A minibinder for bacterial 1,4-dihydroxy-2-naphthoyl-CoA hydrolase

The target is 1,4-dihydroxy-2-naphthoyl-CoA hydrolase, a bacterial enzyme that cleaves a thioester; the sequence used may be a single domain of it. The site is built from strands and loops, and it mixes charged side chains with hydrophobic ones.

Target sequence: MGENKSFEIRKKVPFYDLDPMQIVWHGNYLNYFEDARRAMLDHMGVDLYQYYERTGIVFPIIRTATKHIYPLRYGDEFICKATLVDSRFKIVVDFEIRLAADDKVCARGRTEQVAVQAPQMEILLRVPEEIRAALGI

Starting binder, 65 residues: RRKLTDEEKEELKSALREFAKKNPEGELLSIEGVQAFLDFAEDLFGSDDDDFEDQVYEVMAEVLQ

This is the structural model for those sequences.
């Protein structure tokens, strides 16, 4: 696979995302990643909740990683770029957050999701073909 | 990064079959069961990068599915 698929969203830091040091609390980066990942999947025509309703297959997050490089502050506008890294065995998405004003890197992250068949809650060791086809592998 | 050789893959398949004898398929394919096997494979070959995990998943799928 020599081609990556990416999607960007633009957000503005709300007052409620700040911690006592007046920078974005580290946990809220997962919310930003979630929004970017959902937007990327939507753009590709993939709605994992609708897929679950039809098939009983869920995609829980099993791993997250975040590297904090430069803090986001109240009122900052930033671009969160989600990049689909792989969808063969797990859905793996990389993230990068940059300030909109000067393109300064603020954070990098990754999430990994596995397919699990409800109600037995057994992992499907390959992402279902329908999803892989929609994501372009 | 690290590609498993055919010999390493066969060793892993053999180990997986032994795990399957001791565990019902449902327990082995739970998130916890898959993580336990990944940990075992990591200890056996000393690698835990993304390419390694993908190869272990592929081996598991070949044996169990």
């Amino acid at each position: 696979m020599g081609e990556n698929k990416s999607f960007e969203i633009r957000k503005k830091v709300p007052f409620y995302d700040l911690d006592p040091m007046q920078i974005v609390w580290h946990g809220n980066y997962l919310n930003y990643f979630e929004d970017a990942r959902r937007a990327m999947l939507d753009h590709m025509g993939v709605d994992l909740y609708q897929y679950y309703e039809r098939t009983g297959i869920v995609f829980p997050i099993i791993r997250t990683a975040t590297k904090h490089i430069y803090p986001l502050r109240y009122g900052d506008e930033f671009i969160c770029k989600a990049t689909l890294v792989d969808s063969r065995f797990k859905i793996v998405v990389d993230f990068e957050i940059r300030l909109a004003a000067d393109d300064k890197v603020c954070a990098r992250g990754r999430t990994e999701q596995v397919a699990v068949q409800a109600p037995q809650m057994e992992i499907l060791l390959r992402v279902p073909e329908e999803i892989r086809a929609a994501l372009g592998i | 990064r690290r590609k498993l050789t055919d010999e390493e893959k066969e060793e892993l398949k053999s180990a997986l079959r032994e795990f399957a004898k001791k565990n019902p398929e449902g327990e082995l394919l739970s998130i916890e069961g898959v993580q336990a096997f990944l940990d075992f494979a990591e200890d056996l070959f000393g690698s835990d990068d993304d390419d390694f995990e993908d190869q272990v998943y592929e081996v598991m799928a070949e044996v169990l599915q």

Every structure and outcome described here reflects a computed picture of the interface, and none comes from a laboratory measurement.

At the start, the binder's fourth helix lies along the site. Its Asp50, Glu53 and Asp54 form salt bridges with target Arg110, Lys90 and Arg88, respectively, while its later turns rest on target Phe89, Leu125 and Arg126. From the second and third helices, binder Leu29, Ile31 and Val34 meet the target loop around Ile123. Each variant makes two swaps in the binder and is compared with the parent sequence, meaning the best design so far.

1. With F19L and D54N, the design ranks better, and both swaps enter the parent sequence. Binder Asp54 pairs with target Arg88 but also sits near the negative charge of target Asp86. Neutral asparagine gives up the salt bridge, removes the repulsion and still lies against target Phe89. That trade plausibly explains the gain, although F19L, which has no lasting target contact in the first helix, may contribute.

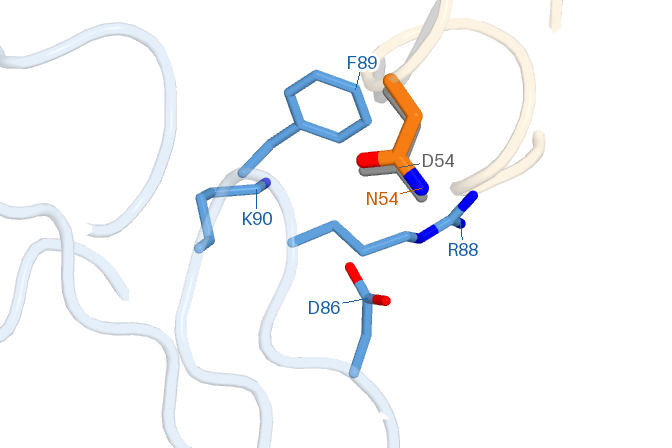
D54N beside target Asp86, Arg88, Phe89 and Lys90, with the old side chain in gray, the new one in orange and target residues in blue. Throughout, dashed lines are the polar contacts of just the one model drawn; the description keeps to bonds found in a majority of the models.

2. The variant carrying E58M and M60V is far inferior by the score and is dropped. In the parent's fourth helix, Glu58 rests on target Phe89 and Met60 on target Leu125. The variant cannot be placed reliably on the target, so its contacts are unknown. Valine is shorter than methionine and less suited to a helix, but either swap could be responsible.

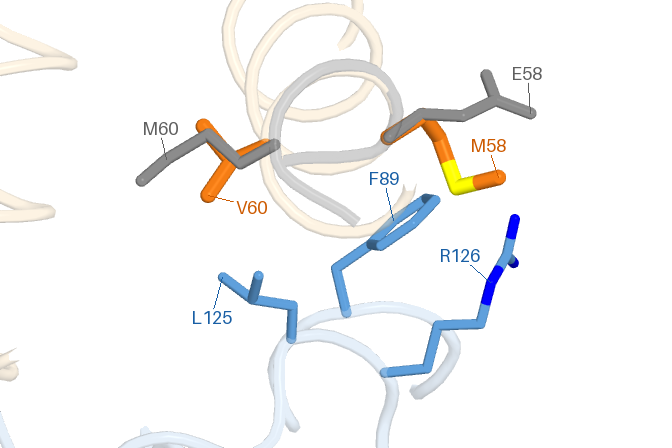
M60V and E58M, overlaid on the parent's pose, with target Phe89, Leu125 and Arg126.

3. E7G and D51E leave the ranking about level, and the parent sequence stands. Neither binder position, in the first and fourth helices respectively, holds a steady contact with the target before or after, which fits the lack of effect.

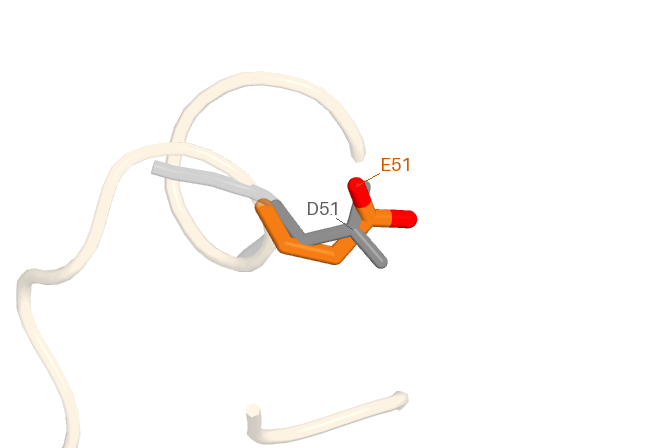
D51E, with no target residue near enough to draw.

4. Combining E18A with N23Y makes little difference to the score, and neither is kept. Binder position 18 lies in the first helix and position 23 in a loop. Neither engages the target, so the lost charge and the added ring have no evident partner there.

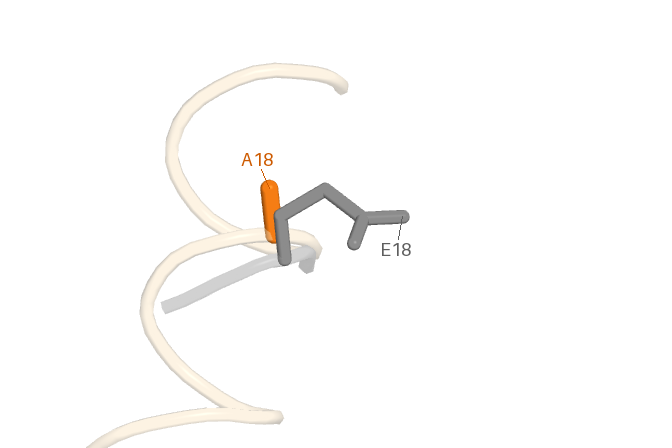
E18A, with no target residue within drawing range.

5. The modelled interaction gets much weaker with L29V and Y57F, which are discarded. Binder Leu29 touches target Glu122 and Leu125 and shares a backbone hydrogen bond with target Ile123, while binder Tyr57 lies against target Phe89, Lys90 and Leu125. Both swaps look conservative, yet no dependable arrangement of the complex emerges. The shorter reach of valine, the missing tyrosine hydroxyl, or both may be the cause.

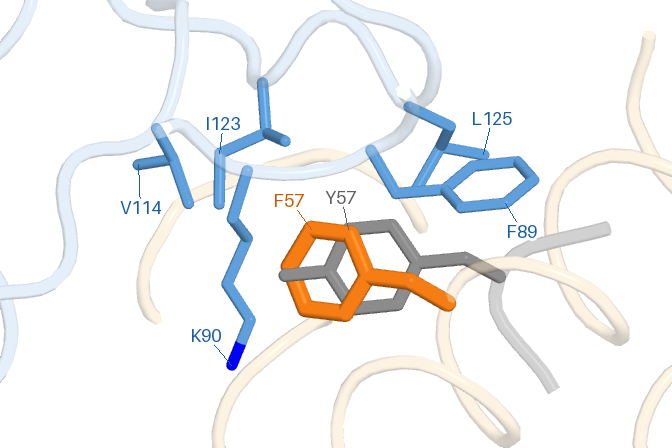
Y57F among target Phe89, Lys90, Val114, Ile123 and Leu125.

6. L29Y together with I31L ranks far worse, leaving the parent unchanged. Binder Ile31, in the third helix, sits against target Val116 and Ile123, near the contacts of binder Leu29. The variant's placement is uncertain. A bulky ring at 29 or altered branching at 31 may spoil the fit, since hydrophobic packing depends on shape as well as greasiness.

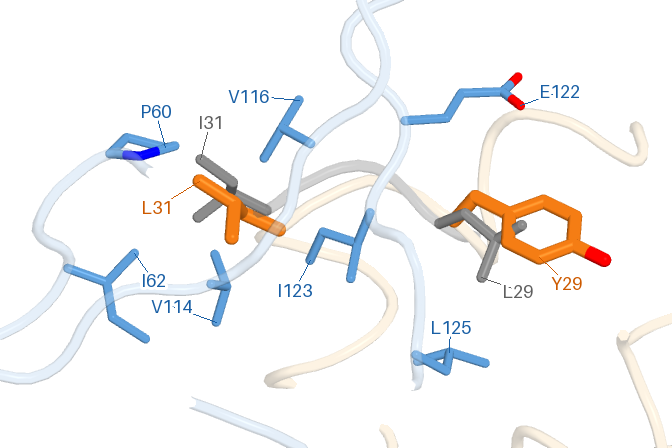
L29Y and I31L with nearby target residues, including Ile62, Val116, Glu122, Ile123 and Leu125.

7. The pair L29R and D50G is inferior by the score and is set aside. Binder Arg29 keeps the backbone bond to target Ile123 and adds another hydrogen bond to that backbone, but loses the packing against target Leu125. Binder Gly50 gives up the salt bridge to target Arg110 and may loosen its helix. These losses apparently outweigh the gains, which include a hydrogen bond from binder Asn54 to target Asp86.

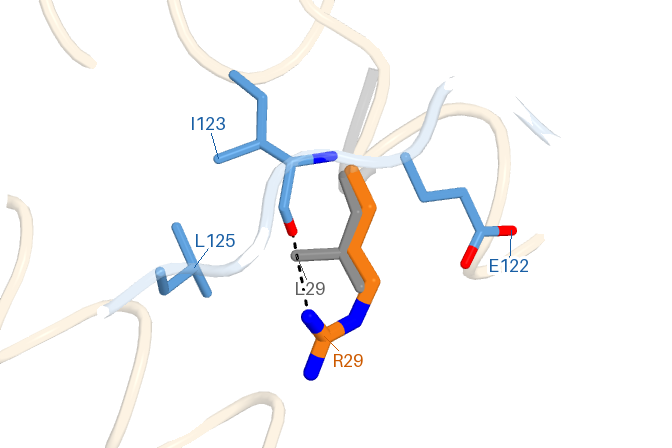
L29R next to target Glu122, Ile123 and Leu125.

8. With Y57N and E58M, the modelled interaction becomes far weaker, so the parent is retained. Asparagine is too small and polar to reproduce the broad surface that binder Tyr57 offers target Phe89, Lys90 and Leu125. This is only a possible cause, because the variant has no trustworthy position on the target and shares E58M with variant 2.

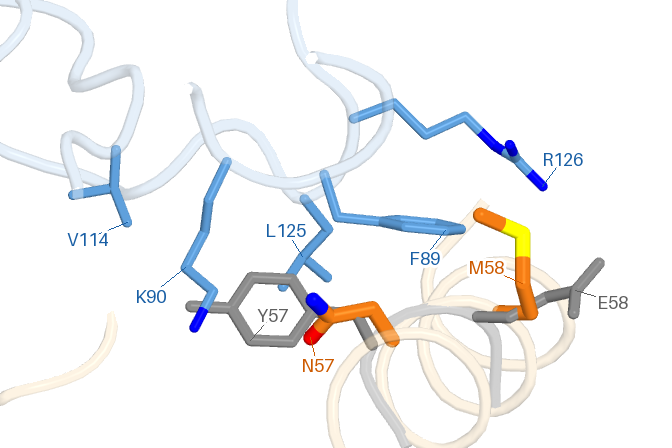
Y57N and E58M, superimposed on the parent's pose, with target Phe89, Lys90, Val114, Leu125 and Arg126.

9. Swapping in D50E and E53D gives a design that ranks worse and is not kept. Binder Glu50 still pairs with target Arg110 and is no longer close to target Glu112. The shorter binder Asp53 holds target Lys90 and stays near Glu112, but loses a salt bridge that Glu53 makes with target Arg63 in this parent. Reduced reach at 53 may be the cost, even though binder Asn54 again gains its bond to target Asp86.

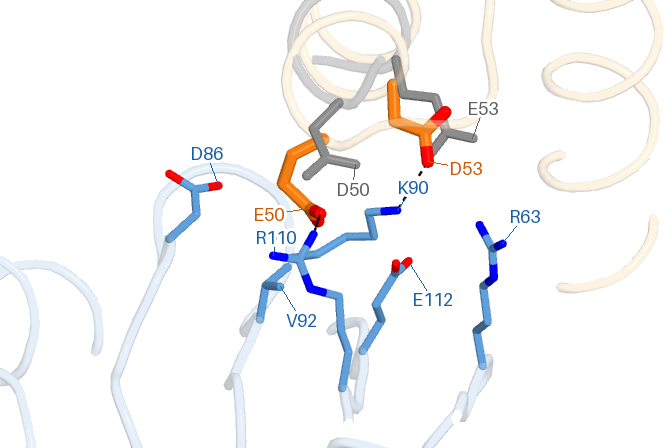
E53D and D50E with target residues including Arg63, Lys90, Arg110 and Glu112.

10. F40Y with E62D is superior by the score, and both swaps are carried forward. Binder Glu62, late in the fourth helix, has no steady partner, whereas Asp62 forms a salt bridge with target Arg126. The shorter side chain may position its charge more suitably. Binder Tyr57 also picks up contact with target Val114. Binder position 40 stays off the interface, though an effect through the fold cannot be excluded.

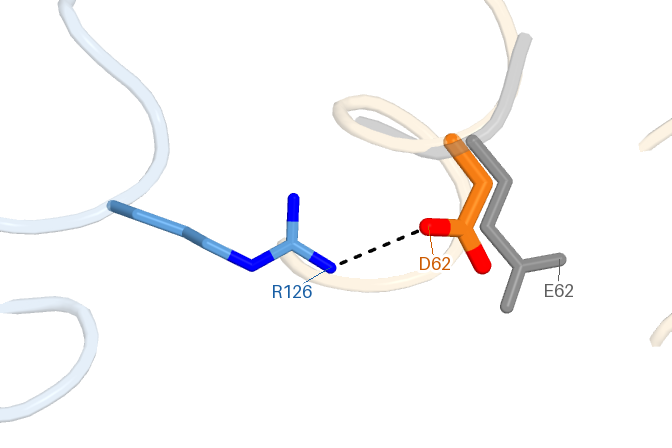
E62D and target Arg126.

11. The modelled interaction gets stronger with L44K and E53Q, and this variant becomes the parent sequence. Binder Glu53 bridges to target Arg63 and Lys90 at the price of lying near target Glu112. Gln53 keeps the same length and hydrogen-bonds to Lys90 without that repulsion. As at position 54, an amide seems to suit a patch of mixed charges. L44K makes no steady target contact, and its share is unresolved.

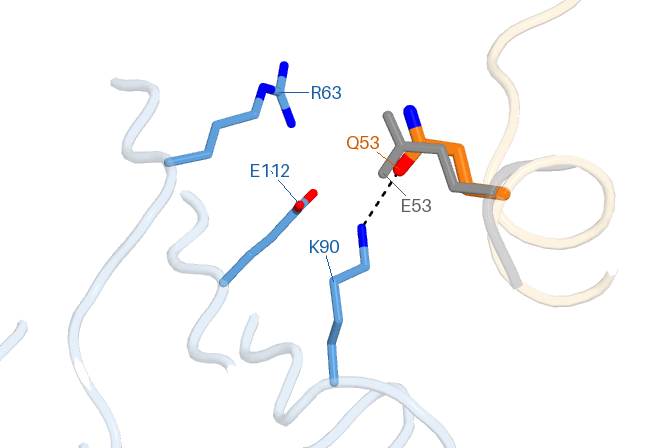
E53Q beside target Arg63, Lys90 and Glu112.

12. S30D and E58W rank far worse and are both rejected. Binder Ser30, in a loop, only grazes target Met121 and Ile123, while binder Glu58 rests on target Phe89 and, in this parent, pairs with target Arg126. The variant has no well-defined place on the target. Tryptophan trades that charge for bulk, and aspartate puts a charge near nonpolar side chains; either could be disruptive.

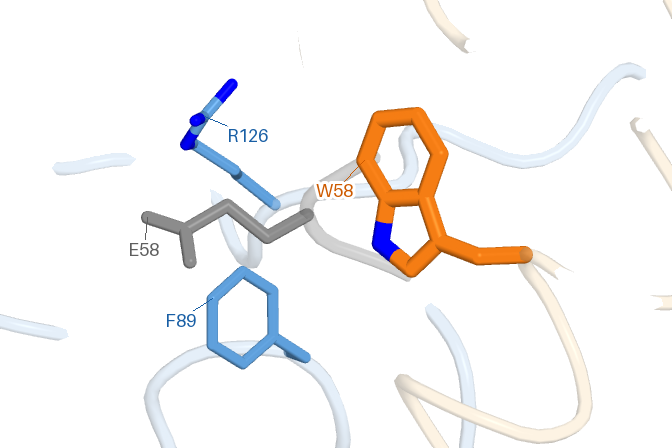
E58W, overlaid on the parent's pose, with target Phe89 and Arg126.

13. The variant with N54D and Q65A is much inferior by the score and goes no further. Binder Asp54 regains target Arg88, but its charge now faces target Asp86 where Asn54 offers a hydrogen bond. At the binder's end, Gln65 lies against target Leu125 and bonds to the backbone of target Ile123 and Leu125; alanine does neither. Binder Val34, Tyr57 and Ala61 also lose contact with target Leu125, Val114 and Arg126, respectively, suggesting a wider loosening.

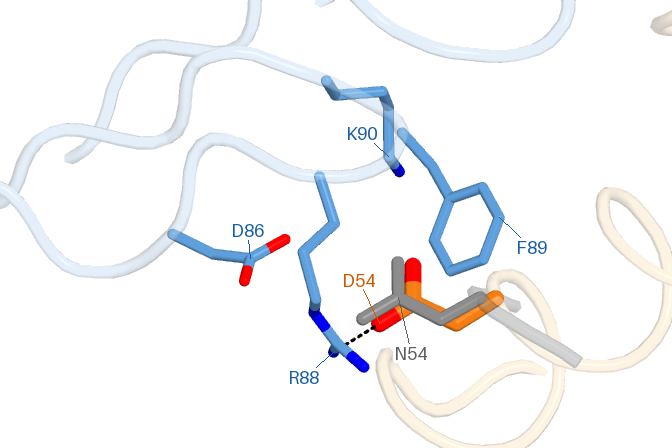
N54D among target Asp86, Arg88, Phe89 and Lys90.

14. G26S plus Q65R makes the modelled interaction weaker, and the parent stays. Binder position 26 merely brushes target Glu122 in either form. Binder Arg65 loses the glutamine's contacts, and the same packing by Val34, Tyr57 and Ala61 disappears as in variant 13. Since both variants replace Gln65, its hydrogen bonds probably help seat this end of the binder.

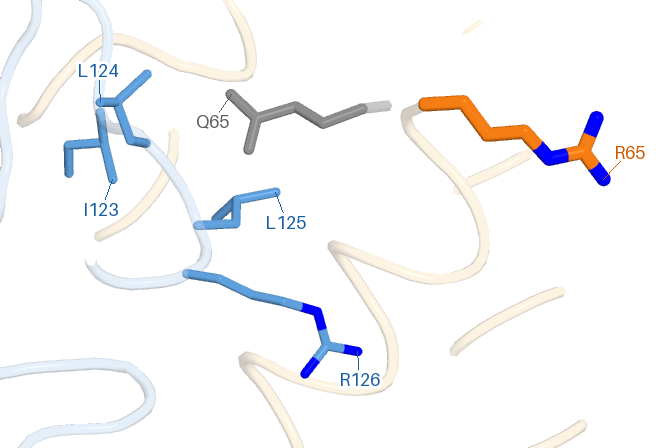
Q65R alongside target Ile123, Leu124, Leu125 and Arg126.

15. With L29F and E58Q, the design ranks far worse, and neither swap is adopted. The predicted complex is too uncertain to supply contacts. Phenylalanine may fit poorly where binder Leu29 meets target Glu122 and Leu125, and glutamine cannot keep the salt bridge from binder Glu58 to target Arg126. Turning an acid into an amide is therefore no guarantee of a gain.

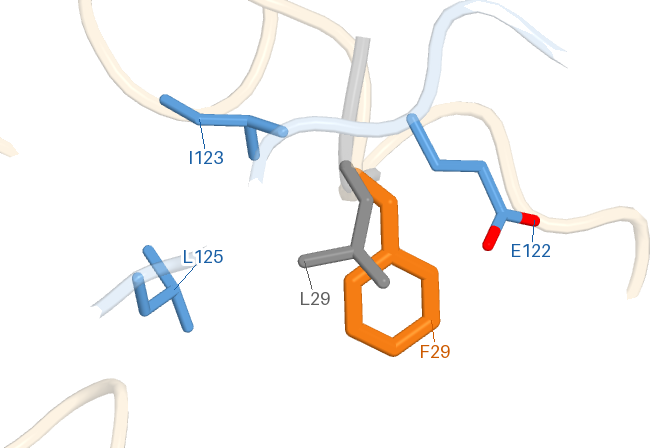
L29F with target Glu122, Ile123 and Leu125.

16. K3I and D51E yield a variant that is superior by the score, and both join the parent sequence. Neither binder position has a steady target contact before or after, so the contacts do not explain the gain. D51E also appears in the neutral variant 3, but the different partner swap and parent prevent crediting K3I alone.

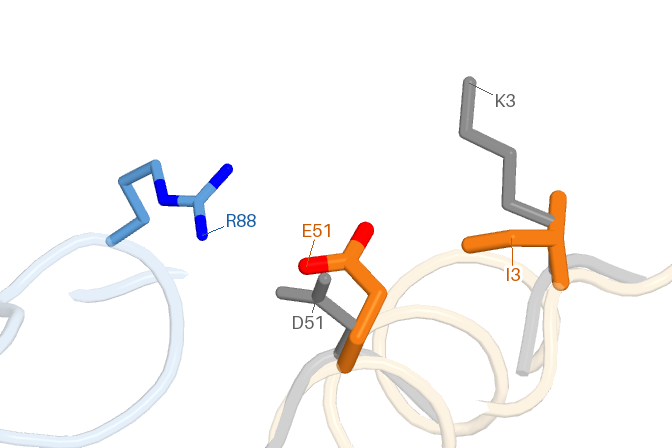
D51E and K3I, shown with target Arg88.

17. Under D50N and N54D, the modelled interaction gets weaker, and the parent is kept. Binder Asn50 exchanges the salt bridge with target Arg110 for a hydrogen bond to target Asp86. Binder Asp54 pairs with target Arg88 but again brings like charge close to Asp86. The result agrees with variants 1 and 13 in pointing to asparagine at 54, though the lost bridge at 50 may also count.

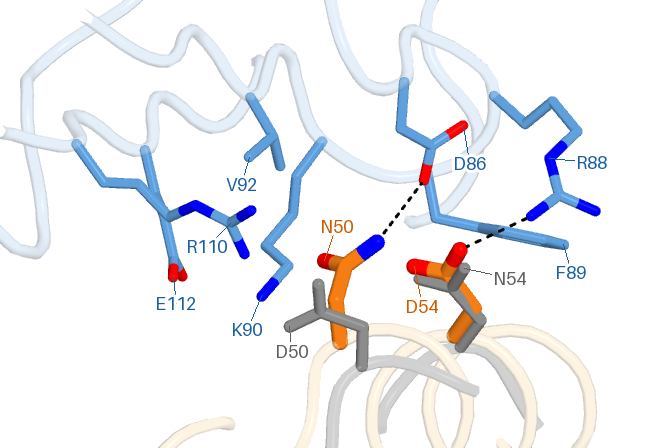
N54D and D50N with target residues including Asp86, Arg88, Phe89 and Arg110.

18. L29Q combined with Y57R ranks far worse and is discarded. Binder Gln29 keeps the backbone bond to target Ile123, but its side chain no longer meets target Leu125. Binder Arg57 loses target Val114 and Leu125 and places a positive charge beside target Lys90. Binder Ile31 also trades target Ile123 for Val114. Stripping hydrophobic cover from Leu125 while adding repulsion is a likely explanation.

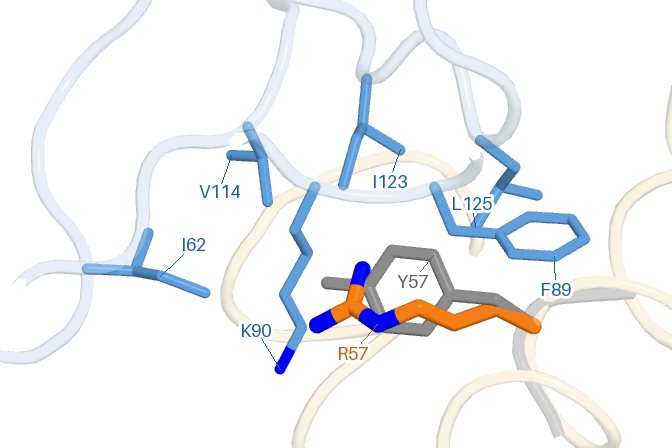
Y57R with target residues including Phe89, Lys90, Val114 and Leu125.

The best design is variant 16, which carries K3I, F19L, F40Y, L44K, D51E, E53Q, D54N and E62D. It ranks far better than the starting binder, and its interface is predicted with confidence.

Final sequence: RRILTDEEKEELKSALRELAKKNPEGELLSIEGVQAFLDYAEDKFGSDDDEFQNQVYEVMADVLQ

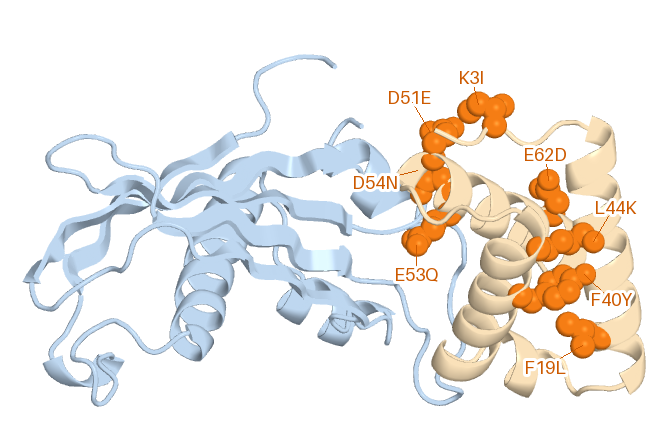
The whole final complex, with the target in pale blue, the binder in pale orange and side chains that differ from the start as orange spheres.

The predictions favor a binder that closely covers target Phe89, Ile123 and Leu125. Binder Leu29 and Tyr57 appear central to that cover, supported by Ile31, Val34, Glu58, Met60 and Ala61, while Gln65 ties the binder's end to the target backbone. Every variant altering position 29, 57, 58 or 65 ranks worse, although each includes a second swap. The safer choices there are leucine, tyrosine, glutamate and glutamine, respectively, and even close substitutes deserve caution.

Around this core, the predictions favor neutral amides where the target mixes its charges: binder Gln53 by target Lys90 and Glu112, and binder Asn54 by target Asp86 and Arg88. They favor aspartate at binder positions 50 and 62, facing target Arg110 and Arg126. They argue against acids at binder positions 53 and 54, and against buying an extra polar contact at the expense of packing on target Leu125.